# A helical minibinder against a Toxoplasma coronin

A helical surface offers a binder little to enclose. At this site on the putative coronin of Toxoplasma gondii, leucines, methionines and phenylalanines formed a long, greasy strip bordered by charged residues and histidines. The problem was to cover the strip while giving its polar margins compatible neighbours.

Target sequence: MSDCFATCSFAQLRKENAELKAKIKELSAQSAMAVPSTSEDPQLKMRVSELAEALSNEKSTTAQLEARLRDLEGRFISAAKSQKAAEQEAETLKERVQELEAKNRELKTQMEQAHGTLHRAATLSGLDSDMKNELNEMRDFFRDILHQAQDEAA

Starting binder: SDDIEELLEIIEKIDENPMEALEEAIDKIVKILIKNLSKFSLEQYRKVISQAFDSMQKIVEIMKSSKSDSEKAKELKEVVKDFAEKLEELLKSL

Predicted complex (target, then binder):
Amino acid sequence: MSDCFATCSFAQLRKENAELKAKIKELSAQSAMAVPSTSEDPQLKMRVSELAEALSNEKSTTAQLEARLRDLEGRFISAAKSQKAAEQEAETLKERVQELEAKNRELKTQMEQAHGTLHRAATLSGLDSDMKNELNEMRDFFRDILHQAQDEAA
Amino acid sequence: SDDIEELLEIIEKIDENPMEALEEAIDKIVKILIKNLSKFSLEQYRKVISQAFDSMQKIVEIMKSSKSDSEKAKELKEVVKDFAEKLEELLKSL
């Protein structure tokens, strides 16, 4: 939206400015041709005055469009800087999300490895006392994992 | 049965103090498992341990989420309740 709007508006102003500059050049040439040796002719004086006024109006319009062009260019540059800053912030947040996702995958791996260790211990021993120890170790591991999760959420 | 009811009472404490309630639930679950340890086959033991780790993983994911404390408490209670139901089903099959 913003790029299309700014581009269309800027291109239209450039076209209008070029047309007005061409009109100014045409009116200036007409004014120069209307400077005659019969300078006291009332009709010629009126024509010169009319062309001078038309030239002045076109110059004023051109100056207004040039000011609008400079304003639009300044606003475009400012918006481009803001967009770049926002894009950099978004990239930083994206990196943080990826880091957190990697930490979550690592925790999942640690839990899977702890489960495998508990299973191997139970298989090797086969005794109730070993399974009781394994359950106590699982309790301690789960409590540690809860505290890690609480600390990381803070 | 009495053990499962005590676990369900602990689950309701999650609303007030989730960390204390979760630690208490872990302790109670381990006590229940130890109490019935001699009754499990190795396959049943392996399965309940796997289910406990799966539940713990879900709990950690919920705690790290960006959800409100109210939504977290609701989801934590669901996870622990689901495990309690699986544990009750196991105990009834013994």

All structures and effects described here came from computation, with no experiment behind them. Residues numbered 100 and above belong to the target, and lower numbers to the 94-residue binder.

At the start, binder helix 2 ran along the target from Met131 to Gln150, while helix 3 covered Met111, Met138, Phe141 and Phe142 and reached Glu152. Each round made substitutions in the parent sequence, the best design up to that point, and was judged against it.

## The rim of helix 3 and the face of helix 2

Round 1 tested Glu61Asp, and the variant was predicted to perform on par with the parent sequence. Neither acid made steady contact with the target, so shortening this helix 3 side chain had little to disturb. Glu61 stayed.

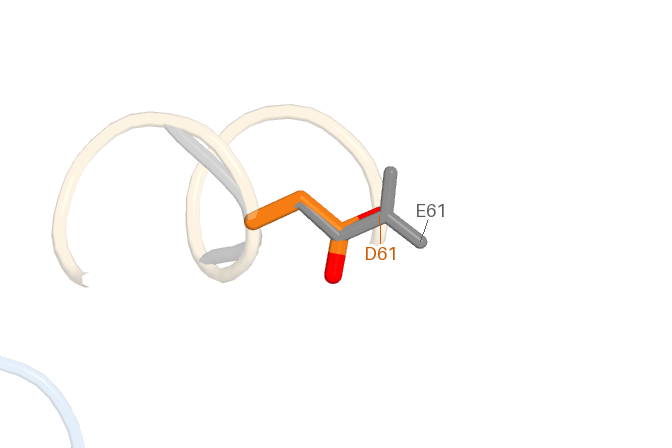
Glu61Asp, with the old binder overlaid on the new pose, old side chain gray and new orange; target residues, blue in these close-ups, are too distant to appear. The close-ups each come from a single predicted structure, whose polar contacts are dashed; some don't hold up in repeat predictions, and the text doesn't count them.

Round 2 combined Met19Ser, Leu33Tyr and Gln57Val, with an unfavorable predicted effect on binding. In the parent, Met19 lay against Leu146, His147 and Gln150, Leu33 against Leu135, and Gln57 against Lys108 and Met111. Serine offers much less nonpolar surface than methionine, but the variant had no reliable pose, and the loss could not be assigned to one substitution.

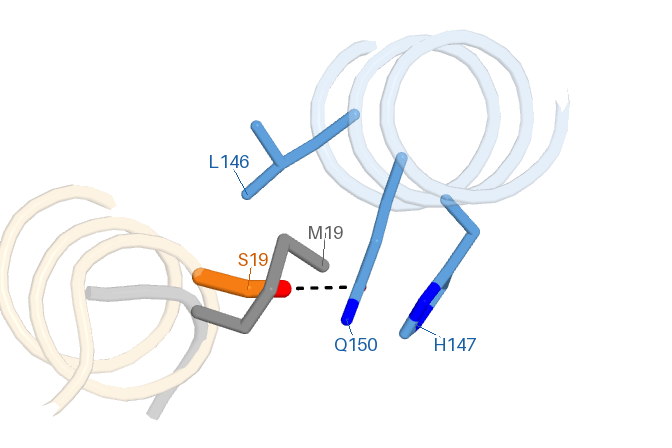
Met19Ser beside target Leu146, His147 and Gln150.

Round 3 made Ala52Tyr alone, and the target was expected to be held far more weakly. Ala52, on helix 3, had rested on Phe142. No dependable pose emerged, but a large, rigid ring probably could not fit where a methyl group had been.

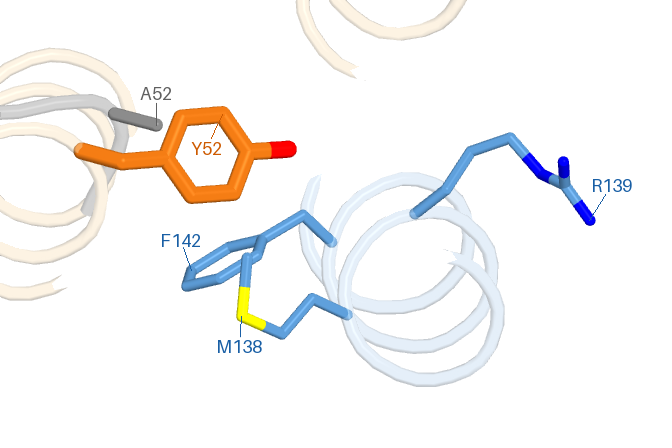
Ala52Tyr near target Met138, Arg139 and Phe142.

In round 4, the Leu33Pro, Ile49Val and Lys64Leu variant was predicted to perform far worse than the parent. Ile49 had touched His115 and Met138, and Lys64 had formed a salt bridge with Glu152. Proline lacks the amide hydrogen a helix needs, making Leu33Pro a natural suspect, although the uncertain pose left this unproven.

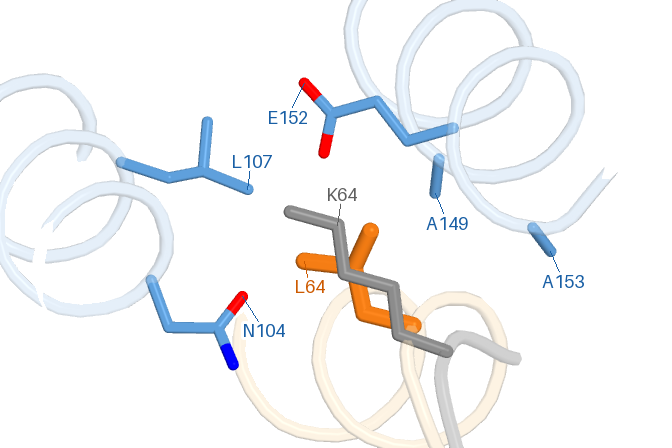
Lys64Leu, overlaid on the earlier design's pose, near target Asn104, Leu107, Ala149, Glu152 and Ala153.

Round 5 brought together Leu22Phe, Asp27Asn and Leu33Met, whose computed effect was strongly unfavorable. Leu22 had met Leu146, and Asp27 had paired with Arg143. The variant could not be placed with confidence; losing that charge or reshaping either leucine contact could have contributed.

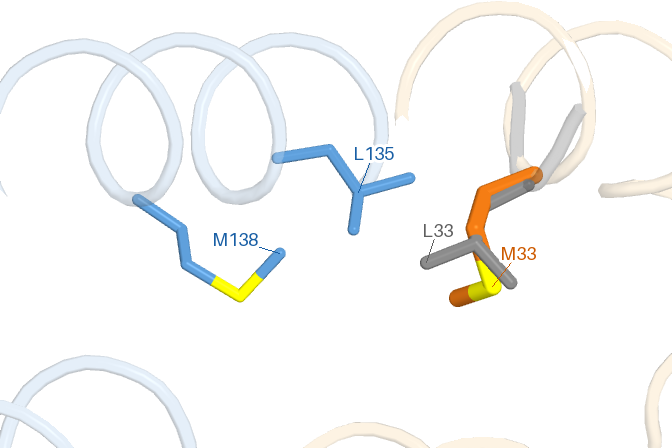
Leu33Met, overlaid on the earlier design's pose, beside target Leu135 and Met138.

With Glu23Val, Ile26Glu and Leu33Ile in round 6, the predicted hold was far weaker, and the pose was again uncertain. Glu23 had formed a salt bridge with Arg143 and a hydrogen bond to His147, neither of which valine can make. Ile26 had covered Arg139 and Phe142, and a carboxylate against that aromatic ring would plausibly be costly to bury.

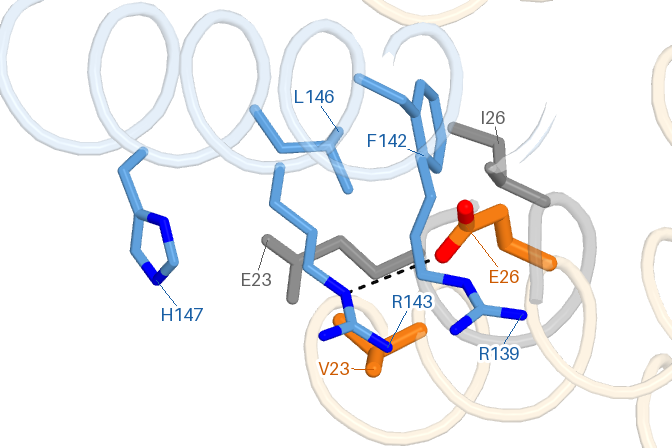
Ile26Glu and Glu23Val with target Arg139, Phe142, Arg143, Leu146 and His147.

## The aromatic centre and its polar flanks

In round 7, the Leu37Glu and Phe53Leu variant was modelled as binding worse than the parent. Leu37, on helix 2, had lain across Met131, Lys132 and Leu135. Glutamate kept Met131 and hydrogen-bonded to the Lys132 backbone, but brought its charge near the acidic Asp130. On helix 3, Phe53 had spanned Met111, His115, Met138, Phe141 and Phe142, whereas leucine reached only Leu118 and Phe142. Repulsion and altered packing were both possible causes.

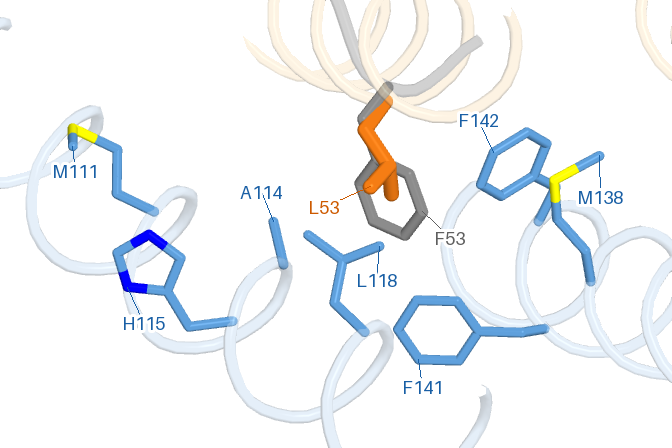
Phe53Leu among target Met111, His115, Leu118, Met138, Phe141 and Phe142.

Round 8 introduced Leu37Ala, Ser50Gly and Phe53Gly, with essentially no predicted effect on binding. Ala37 only grazed Met131, Gly50 lost serine's faint contact with His115, and Gly53 scarcely reached Phe142. The contacts did not explain why so much packing could be spared. The result did suggest that losing the phenyl ring was not a sufficient explanation for round 7. The parent was kept.

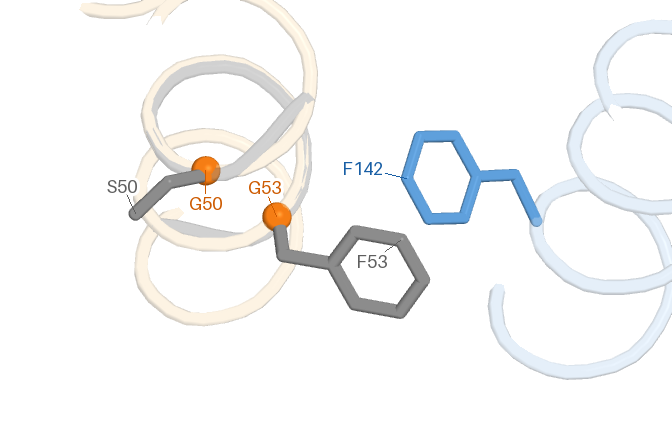
Phe53Gly and Ser50Gly, with the old binder overlaid on the new pose, near target Phe142.

With Glu23Gln in round 9, the target was expected to be held about as tightly as before. Glutamine gave up the salt bridge but still leaned on Arg143 and hydrogen-bonded to His147; elsewhere, binder Tyr45 stopped packing against Glu134. The charge at 23 seemed dispensable, perhaps because Asp27 was also available to Arg143. Glu23 was retained.

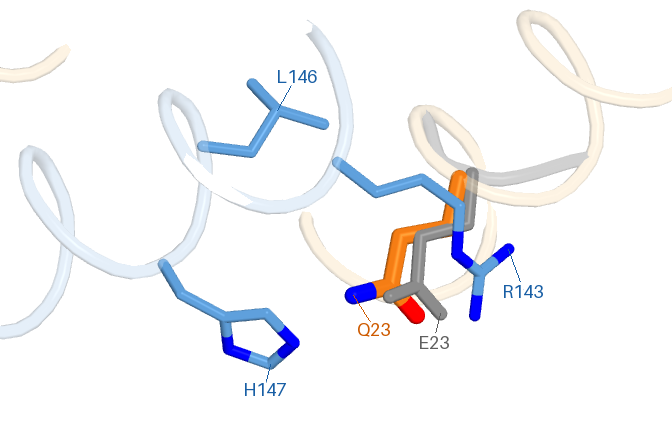
Glu23Gln beside target Arg143, Leu146 and His147.

In round 10, the Glu23Val, Tyr45Trp and Phe53Ile variant was predicted to fall far below the parent. Tyr45, on helix 3, had sat against Met131, Glu134 and Leu135, with a hydrogen bond to Glu134. Tryptophan is bulkier, and valine and isoleucine are branched close to the backbone, which helices tend to dislike. Without a trustworthy pose, these remained conjectures.

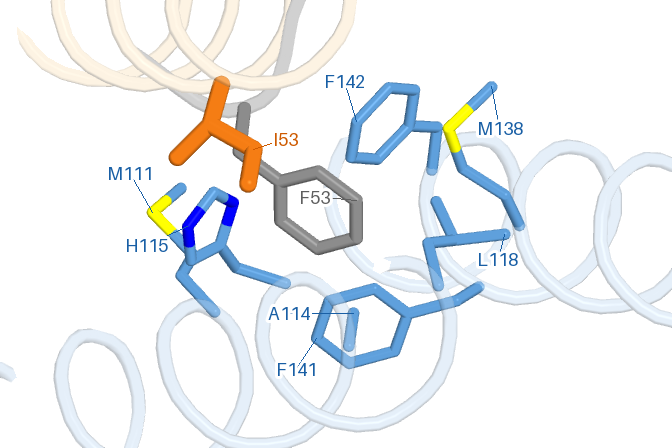
Phe53Ile among target Met111, His115, Leu118, Met138, Phe141 and Phe142.

## Helix 3 from Ala52 to position 64

Round 11 tested Lys64Leu alone, and its predicted effect on binding was favorable. Lysine had contacted Ala149 and Glu152. Leucine kept both, without the salt bridge, and added Lys103 and Asn104. Further along the binder, Val60 gained Met111, Arg46 hydrogen-bonded to Thr123, and Tyr45 exchanged packing on Glu134 for Ala122. Nonpolar packing, perhaps with a small resettling of the helix, apparently outweighed the ion pair. This variant became the parent sequence, and it suggested that the trouble in round 4 lay with the accompanying substitutions.

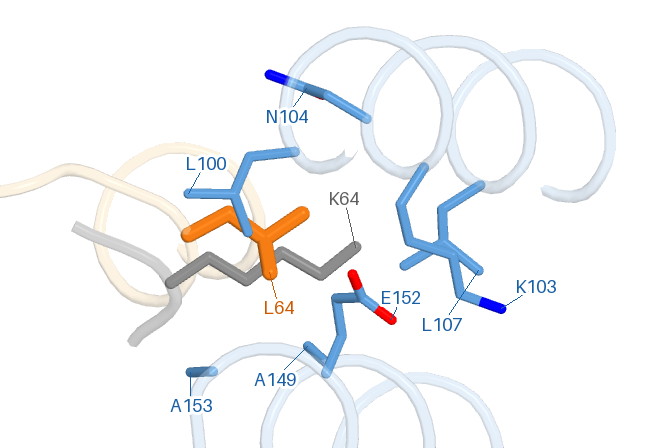
Lys64Leu among target Lys103, Asn104, Leu107, Ala149 and Glu152.

Round 12 returned to Glu61Asp, and the expected hold on the target was about the same. Glu61 now brushed Asn104, and aspartate made a hydrogen bond to it. An exposed bond of this kind competes with water, which may be why it added little. It was not adopted in this round.

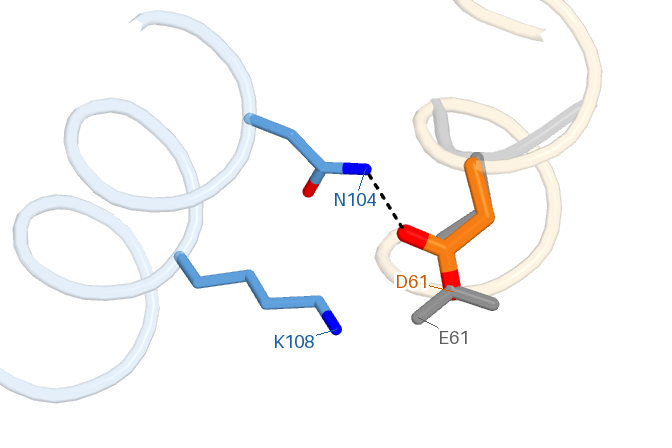
Glu61Asp near target Asn104 and Lys108.

In round 13, the Ala52Gln, Met56Leu and Gln57Arg variant was predicted to perform far worse than the parent. Gln52 kept alanine's contacts with Met138 and Phe142, and Leu56 kept methionine's with Met111, Phe142, Ile145 and Leu146. Arg57 retained Met111 but lost Lys108. Binder Met63 lost Leu146, and Leu64 exchanged Lys103 for Ala153. These modest shifts hardly explained so large a drop, though a polar amide against nonpolar residues or an added positive charge near Lys108 might have contributed.

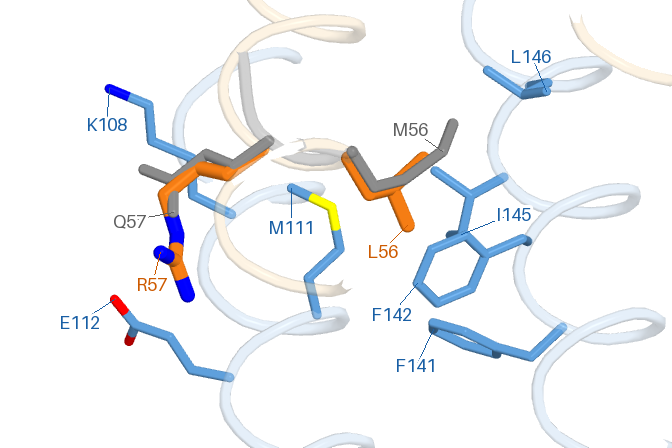
Met56Leu and Gln57Arg with target Lys108, Met111, Phe142, Ile145 and Leu146.

## The histidine patch and neighbouring contacts

Round 14 paired Leu37Ile with Ile49Thr, for a favorable computed effect on binding. Ile37 kept Asp128, Met131 and Lys132 while releasing Leu135. On helix 3, Thr49 preserved isoleucine's contact with Met138, added Leu118 and hydrogen-bonded to His119. Threonine's methyl and hydroxyl groups seemed suited to this boundary between nonpolar and polar surface, although neither substitution was tested alone. Both passed into the parent sequence.

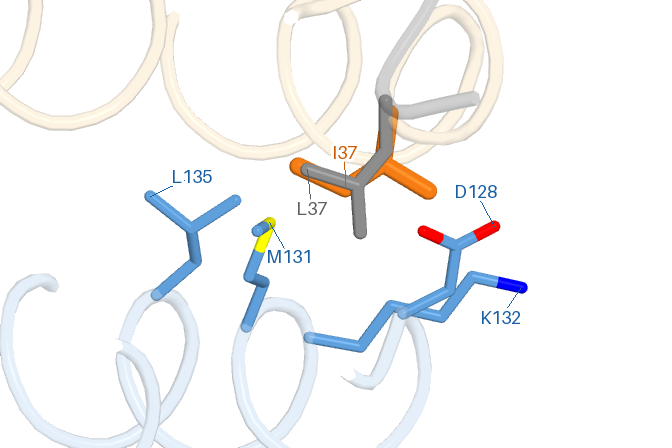
Leu37Ile beside target Asp128, Met131, Lys132 and Leu135.

With Met19Leu, Ser50Asp and Glu61Asp in round 15, the target was predicted to be held more tightly. Leu19 kept methionine's contacts with Leu146, His147 and Gln150. Ser50 had hydrogen-bonded to His115; Asp50 packed against that ring and bonded to both it and His119, while Asp61 again bonded to Asn104. Binder Thr49 lost its His119 bond and its Met138 contact, and Phe53 lost Leu118. A carboxylate bridging histidines was an attractive explanation, especially as Glu61Asp alone had been neutral, but its share could not be separated from that of Leu19. All three were carried forward.

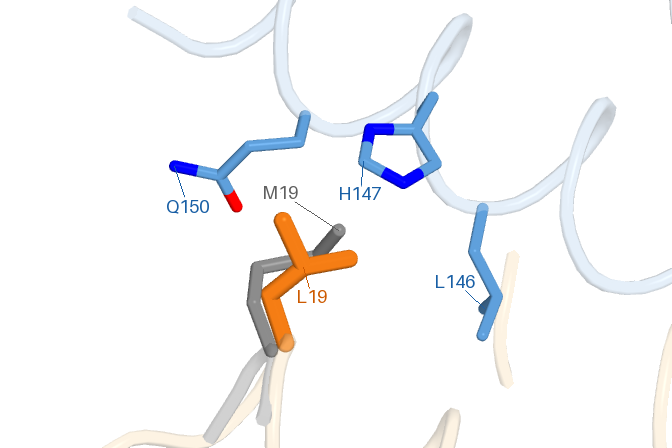
Met19Leu beside target Leu146, His147 and Gln150.

In round 16, the Ala52Leu variant was predicted to perform on par with the parent. Leucine added Met138 to alanine's contact with Phe142, but binder Met56 lost Met111 and Ile145, so gain and loss may have cancelled. Position 52 could evidently take some bulk in this parent, although tyrosine had failed in the starting design. Ala52 stayed.

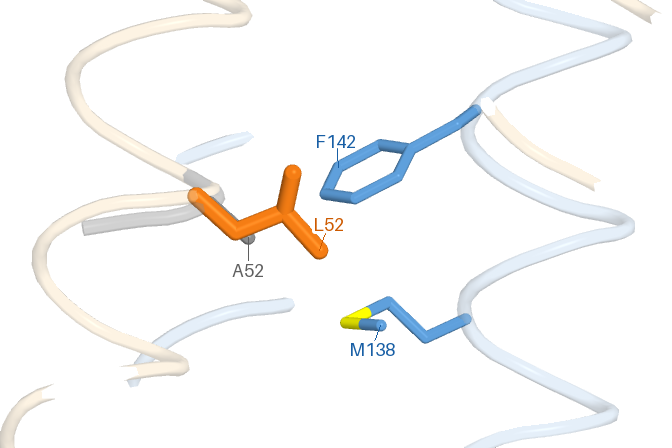
Ala52Leu against target Met138 and Phe142.

## The whole interface

The best design was the round 15 variant, carrying Met19Leu, Leu37Ile, Ile49Thr, Ser50Asp, Glu61Asp and Lys64Leu. It was predicted to bind far better than the starting binder, with a confidently modelled interface.

Final binder: SDDIEELLEIIEKIDENPLEALEEAIDKIVKILIKNISKFSLEQYRKVTDQAFDSMQKIVDIMLSSKSDSEKAKELKEVVKDFAEKLEELLKSL

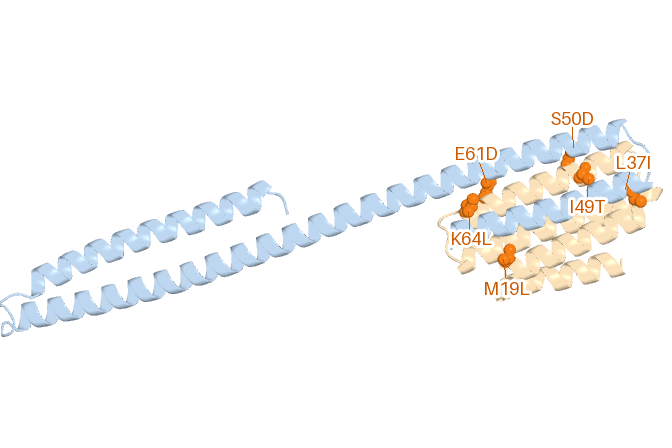
The final complex, target pale blue and binder pale orange, with side chains that differ from the start as orange spheres.

The predictions favored a nonpolar face along the target's greasy strip: binder Leu19, Leu22 and Ile26 around Leu146; Val30, Leu33, Ile34 and Tyr45 around Leu135; Ile37 on Met131; and Phe53, Met56 and Val60 across Met111 and its neighbours. Phe53 packed broadly, though it was not indispensable. The clearest single preference was leucine over lysine at 64.

At the margins, the favored design offered polar partners: Glu23 and Asp27 for Arg143, Arg46 for Thr123, and Asp50 for His115 and His119, with Thr49 alongside. Glutamine served about equally at 23, as did either acid at 61.

The predictions argued against tyrosine at 52, where alanine or leucine fitted. More tentatively, because these came only in combinations, they discouraged acids at 26 and 37, valine at 23, and any replacement tried for Leu33, with proline the least suited to a helix.